# Reading an antibody interface on a Deinococcus thioredoxin family protein

The starting design is an antibody Fv that sits against a helix and adjoining loop of its target, a thioredoxin family protein from Deinococcus. The complexes are computer models, and every binding outcome is a prediction drawn from them rather than a measurement.

Target: MPVTRLEICTEHLSIEVREALLDAVWNALRISPGMVTADGNVELALAQCDPDIRPEDAPLVRVDGQEFRNVTPERLVTLMKRWSR

Starting design: VH: EVQLVQSGAEVKKPGASVKVSCKASGYTFTGYSIHWVRQAPGQGLEWIGGIDPLAGFTKYRQKFQGRVTMTADTSTSTVYMELSSLRSEDTAVYYCARLGKRSSIRSPSGAFDVWGQGTLVTVSS VL: DVQVTQSPSSLSASVGDRVTITCRSSQSLKPPYWGDQLSWYLHKPGKAPQLLIYEASKRASGVPDRFSGSGSGTDFTLTISSLQPEDFATYYCMQIYSYPDTFGQGTKVEIK

Predicted starting complex, target first:
Amino acid sequence: MPVTRLEICTEHLSIEVREALLDAVWNALRISPGMVTADGNVELALAQCDPDIRPEDAPLVRVDGQEFRNVTPERLVTLMKRWSR
Amino acid sequence: EVQLVQSGAEVKKPGASVKVSCKASGYTFTGYSIHWVRQAPGQGLEWIGGIDPLAGFTKYRQKFQGRVTMTADTSTSTVYMELSSLRSEDTAVYYCARLGKRSSIRSPSGAFDVWGQGTLVTVSS
Amino acid sequence: DVQVTQSPSSLSASVGDRVTITCRSSQSLKPPYWGDQLSWYLHKPGKAPQLLIYEASKRASGVPDRFSGSGSGTDFTLTISSLQPEDFATYYCMQIYSYPDTFGQGTKVEIK
Repeated sequence: MPVTRLEICTEHLSIEVREALLDAVWNALRISPGMVTADGNVELALAQCDPDIRPEDAPLVRVDGQEFRNVTPERLVTLMKRWSR
Repeated sequence: EVQLVQSGAEVKKPGASVKVSCKASGYTFTGYSIHWVRQAPGQGLEWIGGIDPLAGFTKYRQKFQGRVTMTADTSTSTVYMELSSLRSEDTAVYYCARLGKRSSIRSPSGAFDVWGQGTLVTVSS
Repeated sequence: DVQVTQSPSSLSASVGDRVTITCRSSQSLKPPYWGDQLSWYLHKPGKAPQLLIYEASKRASGVPDRFSGSGSGTDFTLTISSLQPEDFATYYCMQIYSYPDTFGQGTKVEIK
């Protein structure tokens, strides 16, 4: 069964922004880092992704290795809608 | 003060629908999901489903899938639960509850921290 | 689905007694990096449920010190150290580790 891996990259994240992104995932999918959705379709991770990430590109989010830059909580919600079927 | 205030009691016949409202105040409405829980006479608590009012994401317990619809109106800070094709076993007190916000990686917390007062729905043949 | 089972279904106790209620999950409720996804509620007829304990062991705001939660993984305990007359109620555990959210069947505590 394919599992979509959603990675929130820690580089250049303030505590406030990190918590906001994690809250958005919790409210939408009811998972926190290290968890998989009940249907088994999405896994959330909080990870160091790339030591060369520039501050202006944060927050960086990866979905099955595809990178998205400058991901606000609102953009993260939009990304999650594309995969929530 | 954080509050959830529900609409009043309903009496319905089998086969009808009921729509219960839950109005939130005292907090940022779109920052928290709202869940519905019911208790039938002589029974325990039963989770029905929940809604993320920002994104419109919903999740329903399988037994209610196809009969329940949850919606949110952000302009009035109100969530609605509509239950259709009512049966006598749907007689229960229906509660809305807010799921506590998780804002920490190390020790996230989530529980139903604020509850509405309950709405009695009676389905009589 | 994750099942949670409470024991006992009911009990009678006197004011001042220590009361222990257990909740057992069909699978671990412990995620990586944070607390167990198990909460305890108090419910009285005609009133909304009230959160007592979240993350297995943390007291909600305003909950008296006589309530404590313990356990991890699959086995959890709610303890009332010195039962008071206002503690007559039905108590529920609930897991939120995985949808669908599920409650235990409840434990009715009656004061003699």

Numbering runs sequentially along each chain. The heavy chain's CDR-H3 lies along the target helix carrying E19, D23 and W26, while CDR-H2 reaches from target N27 to a second helix around V77 and K81. The light chain covers the target loop from R30 to M35.

## The heavy-chain loops and the partners of target R30

Heavy-chain I105F changes a CDR-H3 isoleucine that has no lasting contact with the target. Predicted binding resembles that of the starting design. The phenylalanine finds no partner either, which probably explains the indifference, and the swap is not kept.

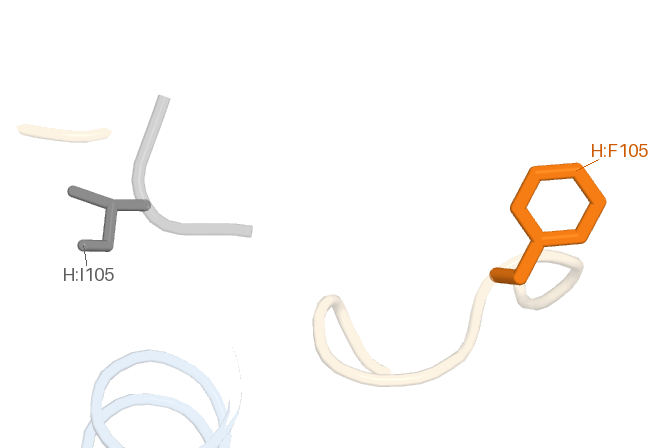
Heavy-chain I105F is overlaid with the old side chain gray and the new one orange; target residues, blue in close-ups, are too distant to appear. The close-ups each come from a single predicted structure, whose polar contacts are dashed; the text goes by what most predictions agree on, which may be fewer bonds.

Light-chain D101L replaces the CDR-L3 aspartate that forms a salt bridge with target R30. Think of it as a downgrade to predicted binding. Leucine makes no persistent contact, and having no charge to pair with the arginine is the likely cost.

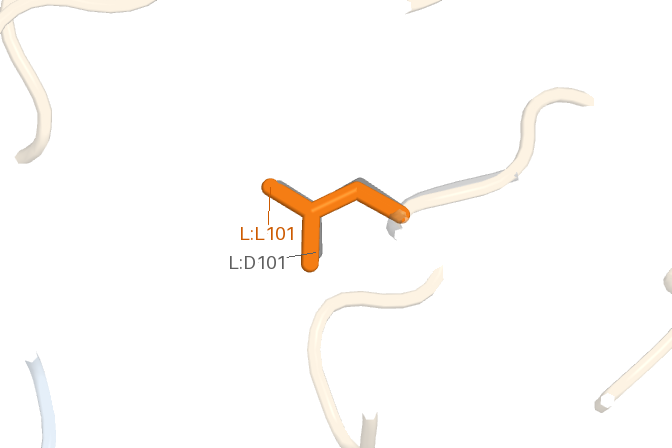
Light-chain D101L is overlaid, with no target residue near enough to draw.

Heavy-chain F57L alters a CDR-H2 ring resting against target A28, L29, M80, K81 and S84. The computed verdict is roughly neutral for binding. Leucine keeps only A28 and K81, suggesting that the ring's wider reach adds little.

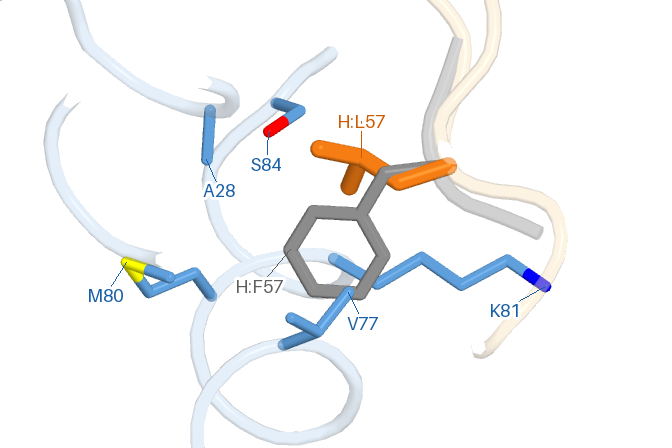
Heavy-chain F57L is overlaid beside target A28, V77, M80, K81 and S84.

Light-chain Y99K replaces a CDR-L3 tyrosine that lies against target R30 and hydrogen-bonds to it. For this variant, binding is expected to deteriorate sharply. The model settles on no reliable pose, so new contacts cannot be read. Losing the tyrosine may hurt in itself, and a positive charge near R30 may add repulsion.

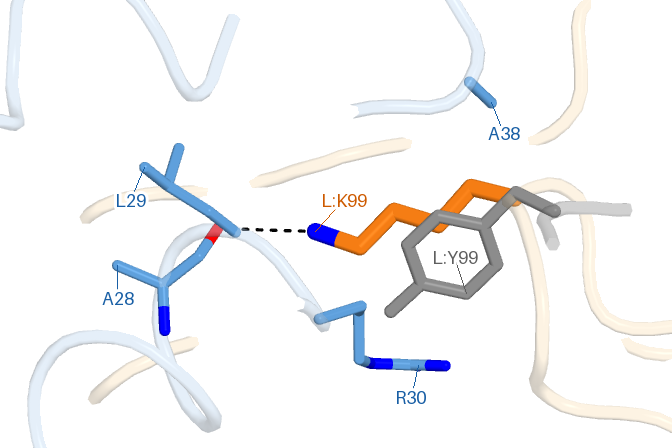
Light-chain Y99K is shown with target A28, L29, R30 and A38.

Heavy-chain F57W enlarges the ring that spans target A28, L29 and the patch around K81. The variant's predicted binding parallels that of the best design so far, still the start. Tryptophan touches target N27 and A28, while heavy-chain S103 picks up target A20 and light-chain Y33 reaches target L46. Gains and losses seem to balance.

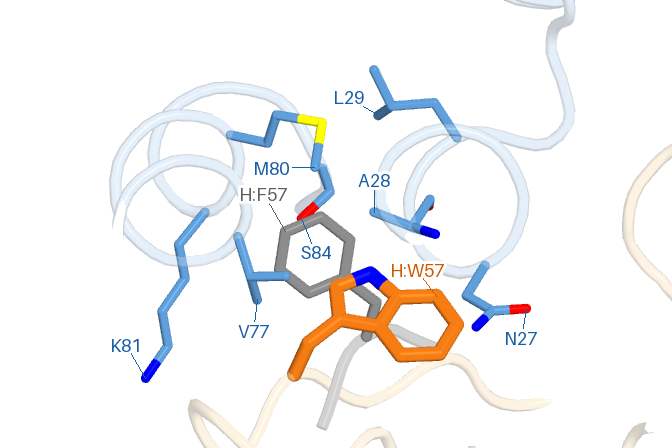
Heavy-chain F57W is shown among target N27, A28, L29, V77, M80, K81 and S84.

Light-chain Y99E puts an acid in place of the tyrosine bonded to target R30. Predicted binding trails that of the best design so far, and again the pose is uncertain. Glutamate could in principle pair with arginine, so the result suggests that opposite charge cannot substitute for the ring and its hydroxyl.

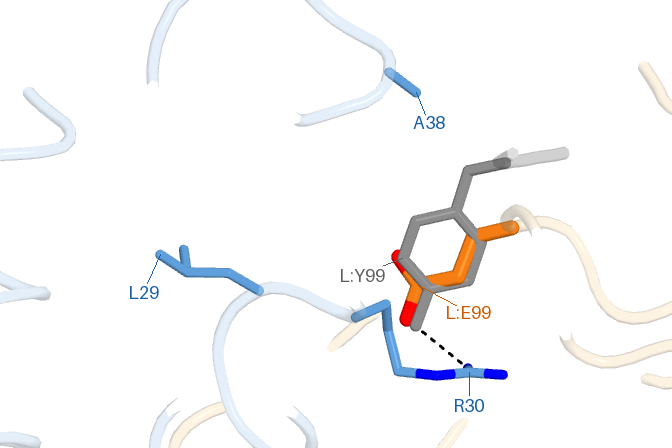
Light-chain Y99E is shown with target L29, R30 and A38.

Heavy-chain Y32S shrinks a CDR-H1 tyrosine that only grazes target N27. Think of it as a neutral swap for modelled binding. Serine has no regular contact with the target, but there is apparently little to lose.

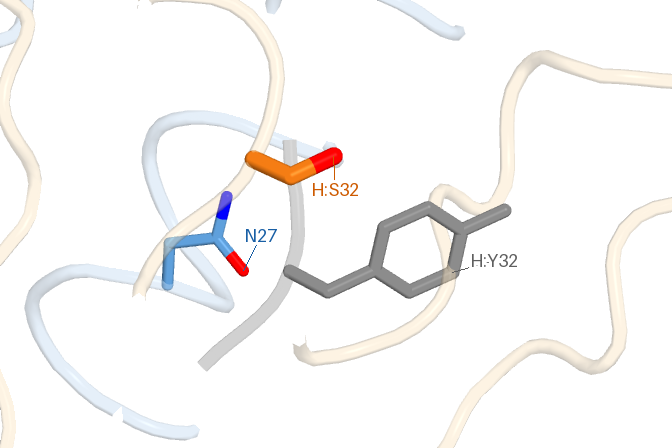
Heavy-chain Y32S is shown near target N27.

Heavy-chain I105S trades the unengaged CDR-H3 isoleucine for a small polar residue. The predicted verdict is little change in binding. Serine stays clear of the target, as phenylalanine does, so size and polarity seem unimportant here. The start remains the best design so far.

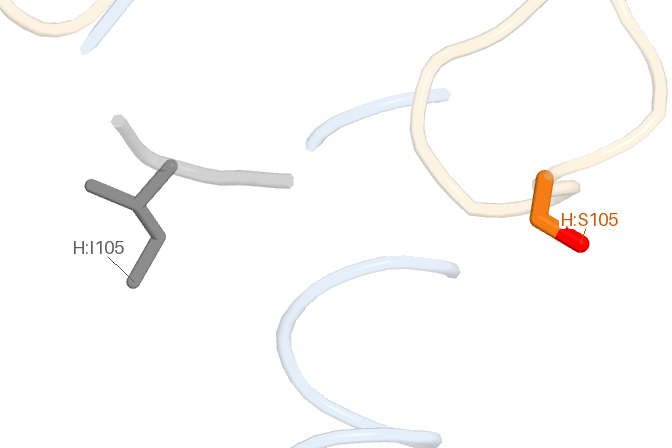
Heavy-chain I105S is overlaid, with no target residue in drawing range.

## CDR-H2 and the target's helices

Heavy-chain D52Y replaces an aspartate that leans on target N27. For this variant, binding is predicted to improve. Tyrosine keeps N27 and adds A24 and V77, so its ring plausibly suits the nonpolar surface between the helices better than a short, charged side chain.

Nearby, heavy-chain S33 gains a hydrogen bond to target N27, and heavy-chain T58 gains bonds to target S84 and R85, although light-chain Y99 loses its bond to target R30. D52Y is carried forward.

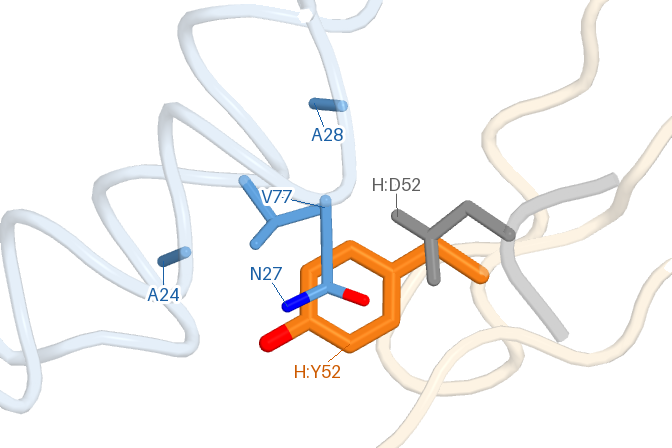
Heavy-chain D52Y is shown with target A24, N27, A28 and V77.

Heavy-chain K59D reverses the charge of a lysine that now rests against target R85, which is also positive. The variant's computed binding underperforms that of the best design so far. Aspartate forms no lasting contact, heavy-chain T58 loses its bonds to the R85 backbone, and heavy-chain F57 leaves target W83. Lysine's reach may matter more than the charge mismatch.

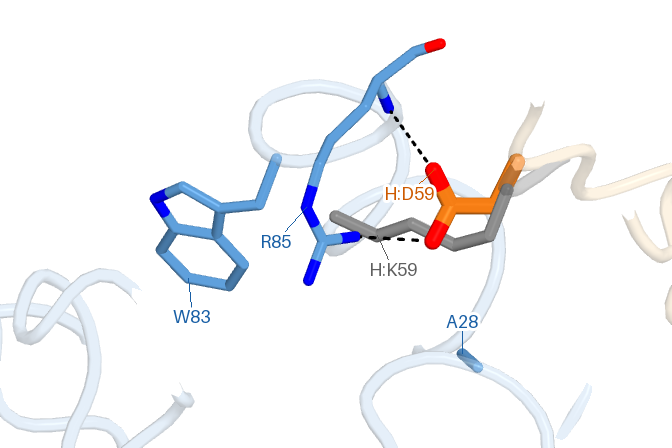
Heavy-chain K59D is shown with target A28, W83 and R85.

## CDR-L1 and CDR-H3 around target W26

Light-chain W34Y changes a CDR-L1 tryptophan that, in the best design so far, touches target L22, W26 and S32. Predicted binding surpasses that of this reference design. Tyrosine retains only S32, but heavy-chain L99 and R102 now meet target W26, and R102 trades a salt bridge with target E19 for a hydrogen bond to S32. The smaller ring may give CDR-H3 room to settle. W34Y is kept alongside heavy-chain D52Y.

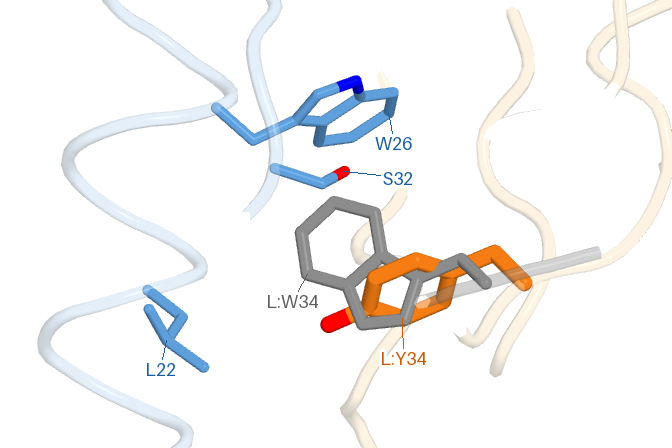
Light-chain W34Y is shown with target L22, W26 and S32.

Heavy-chain S103F replaces a serine whose only partner at this stage is target E19. Think of it as an upgrade to predicted binding. Phenylalanine spreads across target E19, L22, D23, W26 and S32, and the backbones of heavy-chain R102 and F103 both hydrogen-bond to D23. The ring probably covers nonpolar surface that serine cannot reach, steadying the loop against the helix. This swap is also kept.

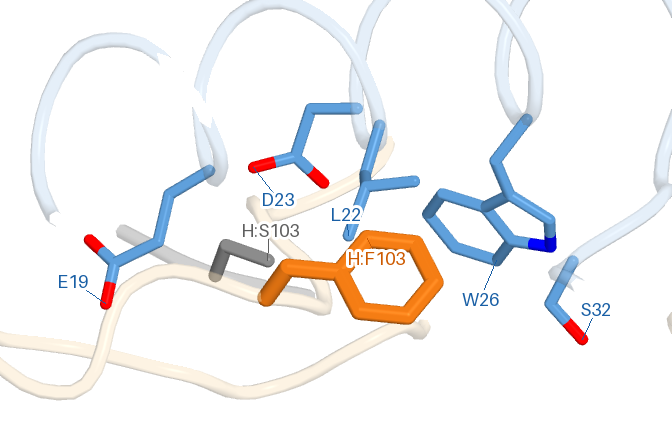
Heavy-chain S103F is shown with target E19, L22, D23, W26 and S32.

Heavy-chain R102H changes the arginine that lies along target W26 and hydrogen-bonds to S32 and, through its backbone, D23. The modelled verdict is destabilizing for binding. Histidine preserves the D23 and W26 contacts but loses the S32 bond, perhaps because it is too short.

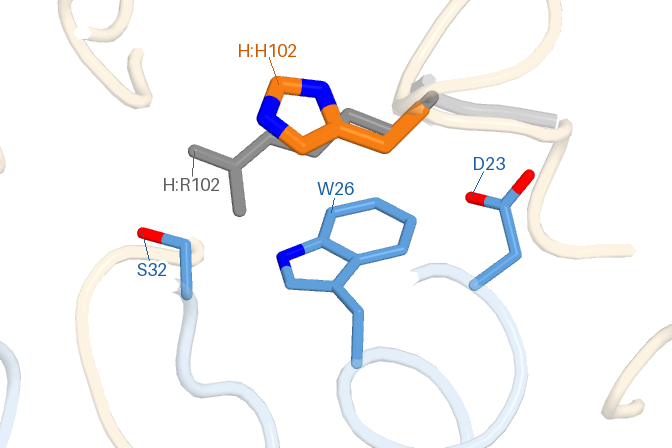
Heavy-chain R102H is shown with target D23, W26 and S32.

Heavy-chain S104Y enlarges a serine that just brushes target E19 and D23. For this variant, binding is expected to deteriorate. Tyrosine reaches target I15 and E19, and heavy-chain K101 gains a salt bridge to target D23, but heavy-chain R102 and F103 lose their backbone bonds to that aspartate. Fitting the ring in may shift the loop at a cost the new contacts do not repay.

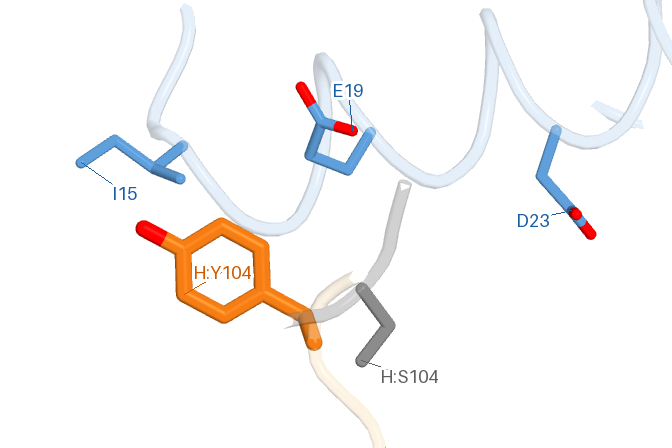
Heavy-chain S104Y is shown with target I15, E19 and D23.

Heavy-chain F103Y adds a hydroxyl to the ring nestled among target E19, L22, D23, W26 and S32. The variant's predicted binding underperforms that of the best design so far. Tyrosine still touches E19, L22 and D23, but gives up W26, S32 and the backbone bond to D23. The site may lack room or a good partner for the polar tip.

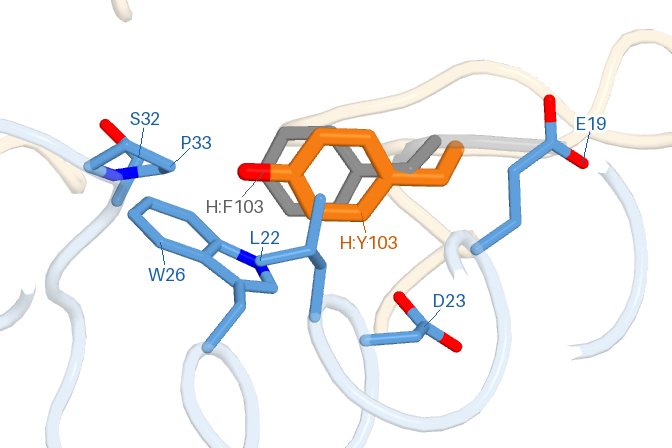
Heavy-chain F103Y is shown with target E19, L22, D23, W26, S32 and P33.

## CDR-L3 where helix meets loop

Light-chain Y99A trims a tyrosine that now contacts target L29 and R30 and hydrogen-bonds to both R30 and the N27 backbone. Computed binding trails that of the best design so far. Alanine merely skims target A38. Together with the lysine and glutamate variants, this suggests that the position depends on tyrosine's combination of packing and hydrogen bonding.

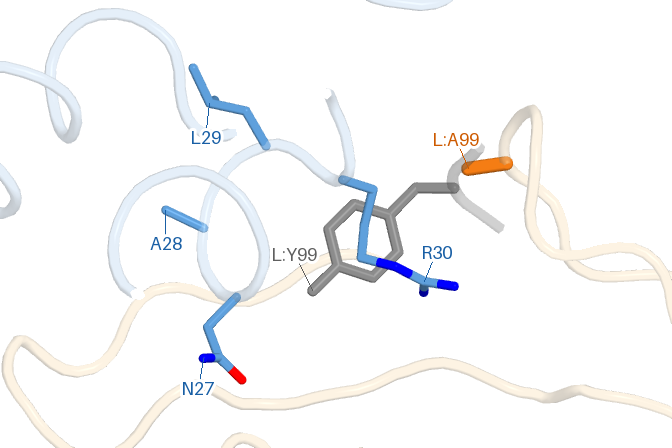
Light-chain Y99A is shown with target N27, A28, L29 and R30.

## The interface as a whole

The best design overall carries heavy-chain D52Y and S103F with light-chain W34Y. Its predicted binding is far better than that of the start, and its interface is modelled with confidence.

Final design: VH: EVQLVQSGAEVKKPGASVKVSCKASGYTFTGYSIHWVRQAPGQGLEWIGGIYPLAGFTKYRQKFQGRVTMTADTSTSTVYMELSSLRSEDTAVYYCARLGKRFSIRSPSGAFDVWGQGTLVTVSS VL: DVQVTQSPSSLSASVGDRVTITCRSSQSLKPPYYGDQLSWYLHKPGKAPQLLIYEASKRASGVPDRFSGSGSGTDFTLTISSLQPEDFATYYCMQIYSYPDTFGQGTKVEIK

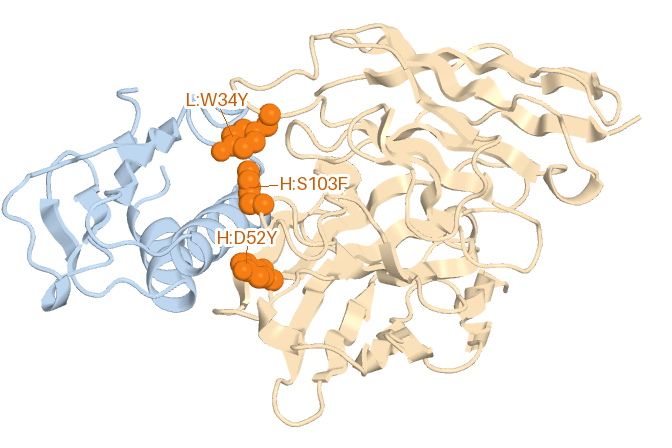
The final complex shows the target in pale blue, the binder in pale orange and the side chains that differ from the start as orange spheres.

The predictions favor aromatic rings fitted to the target's helices: tyrosine at heavy-chain 52, bridging target A24, N27 and V77, and phenylalanine at heavy-chain 103, against target L22 and W26. Nearby, they prefer arginine at heavy-chain 102, a small serine at heavy-chain 104 and tyrosine over tryptophan at light-chain 34, with the CDR-H3 backbone bonded to target D23. Target R30 is best served by light-chain Y99 and the negative charge of light-chain D101.

Heavy-chain positions 32, 57 and 105 tolerate the swaps tried without a clear gain. The predictions disfavor stripping target R30 of its partners, replacing heavy-chain K59 with a short acid, shortening heavy-chain R102, adding a hydroxyl to heavy-chain F103 or placing a bulky ring at heavy-chain 104.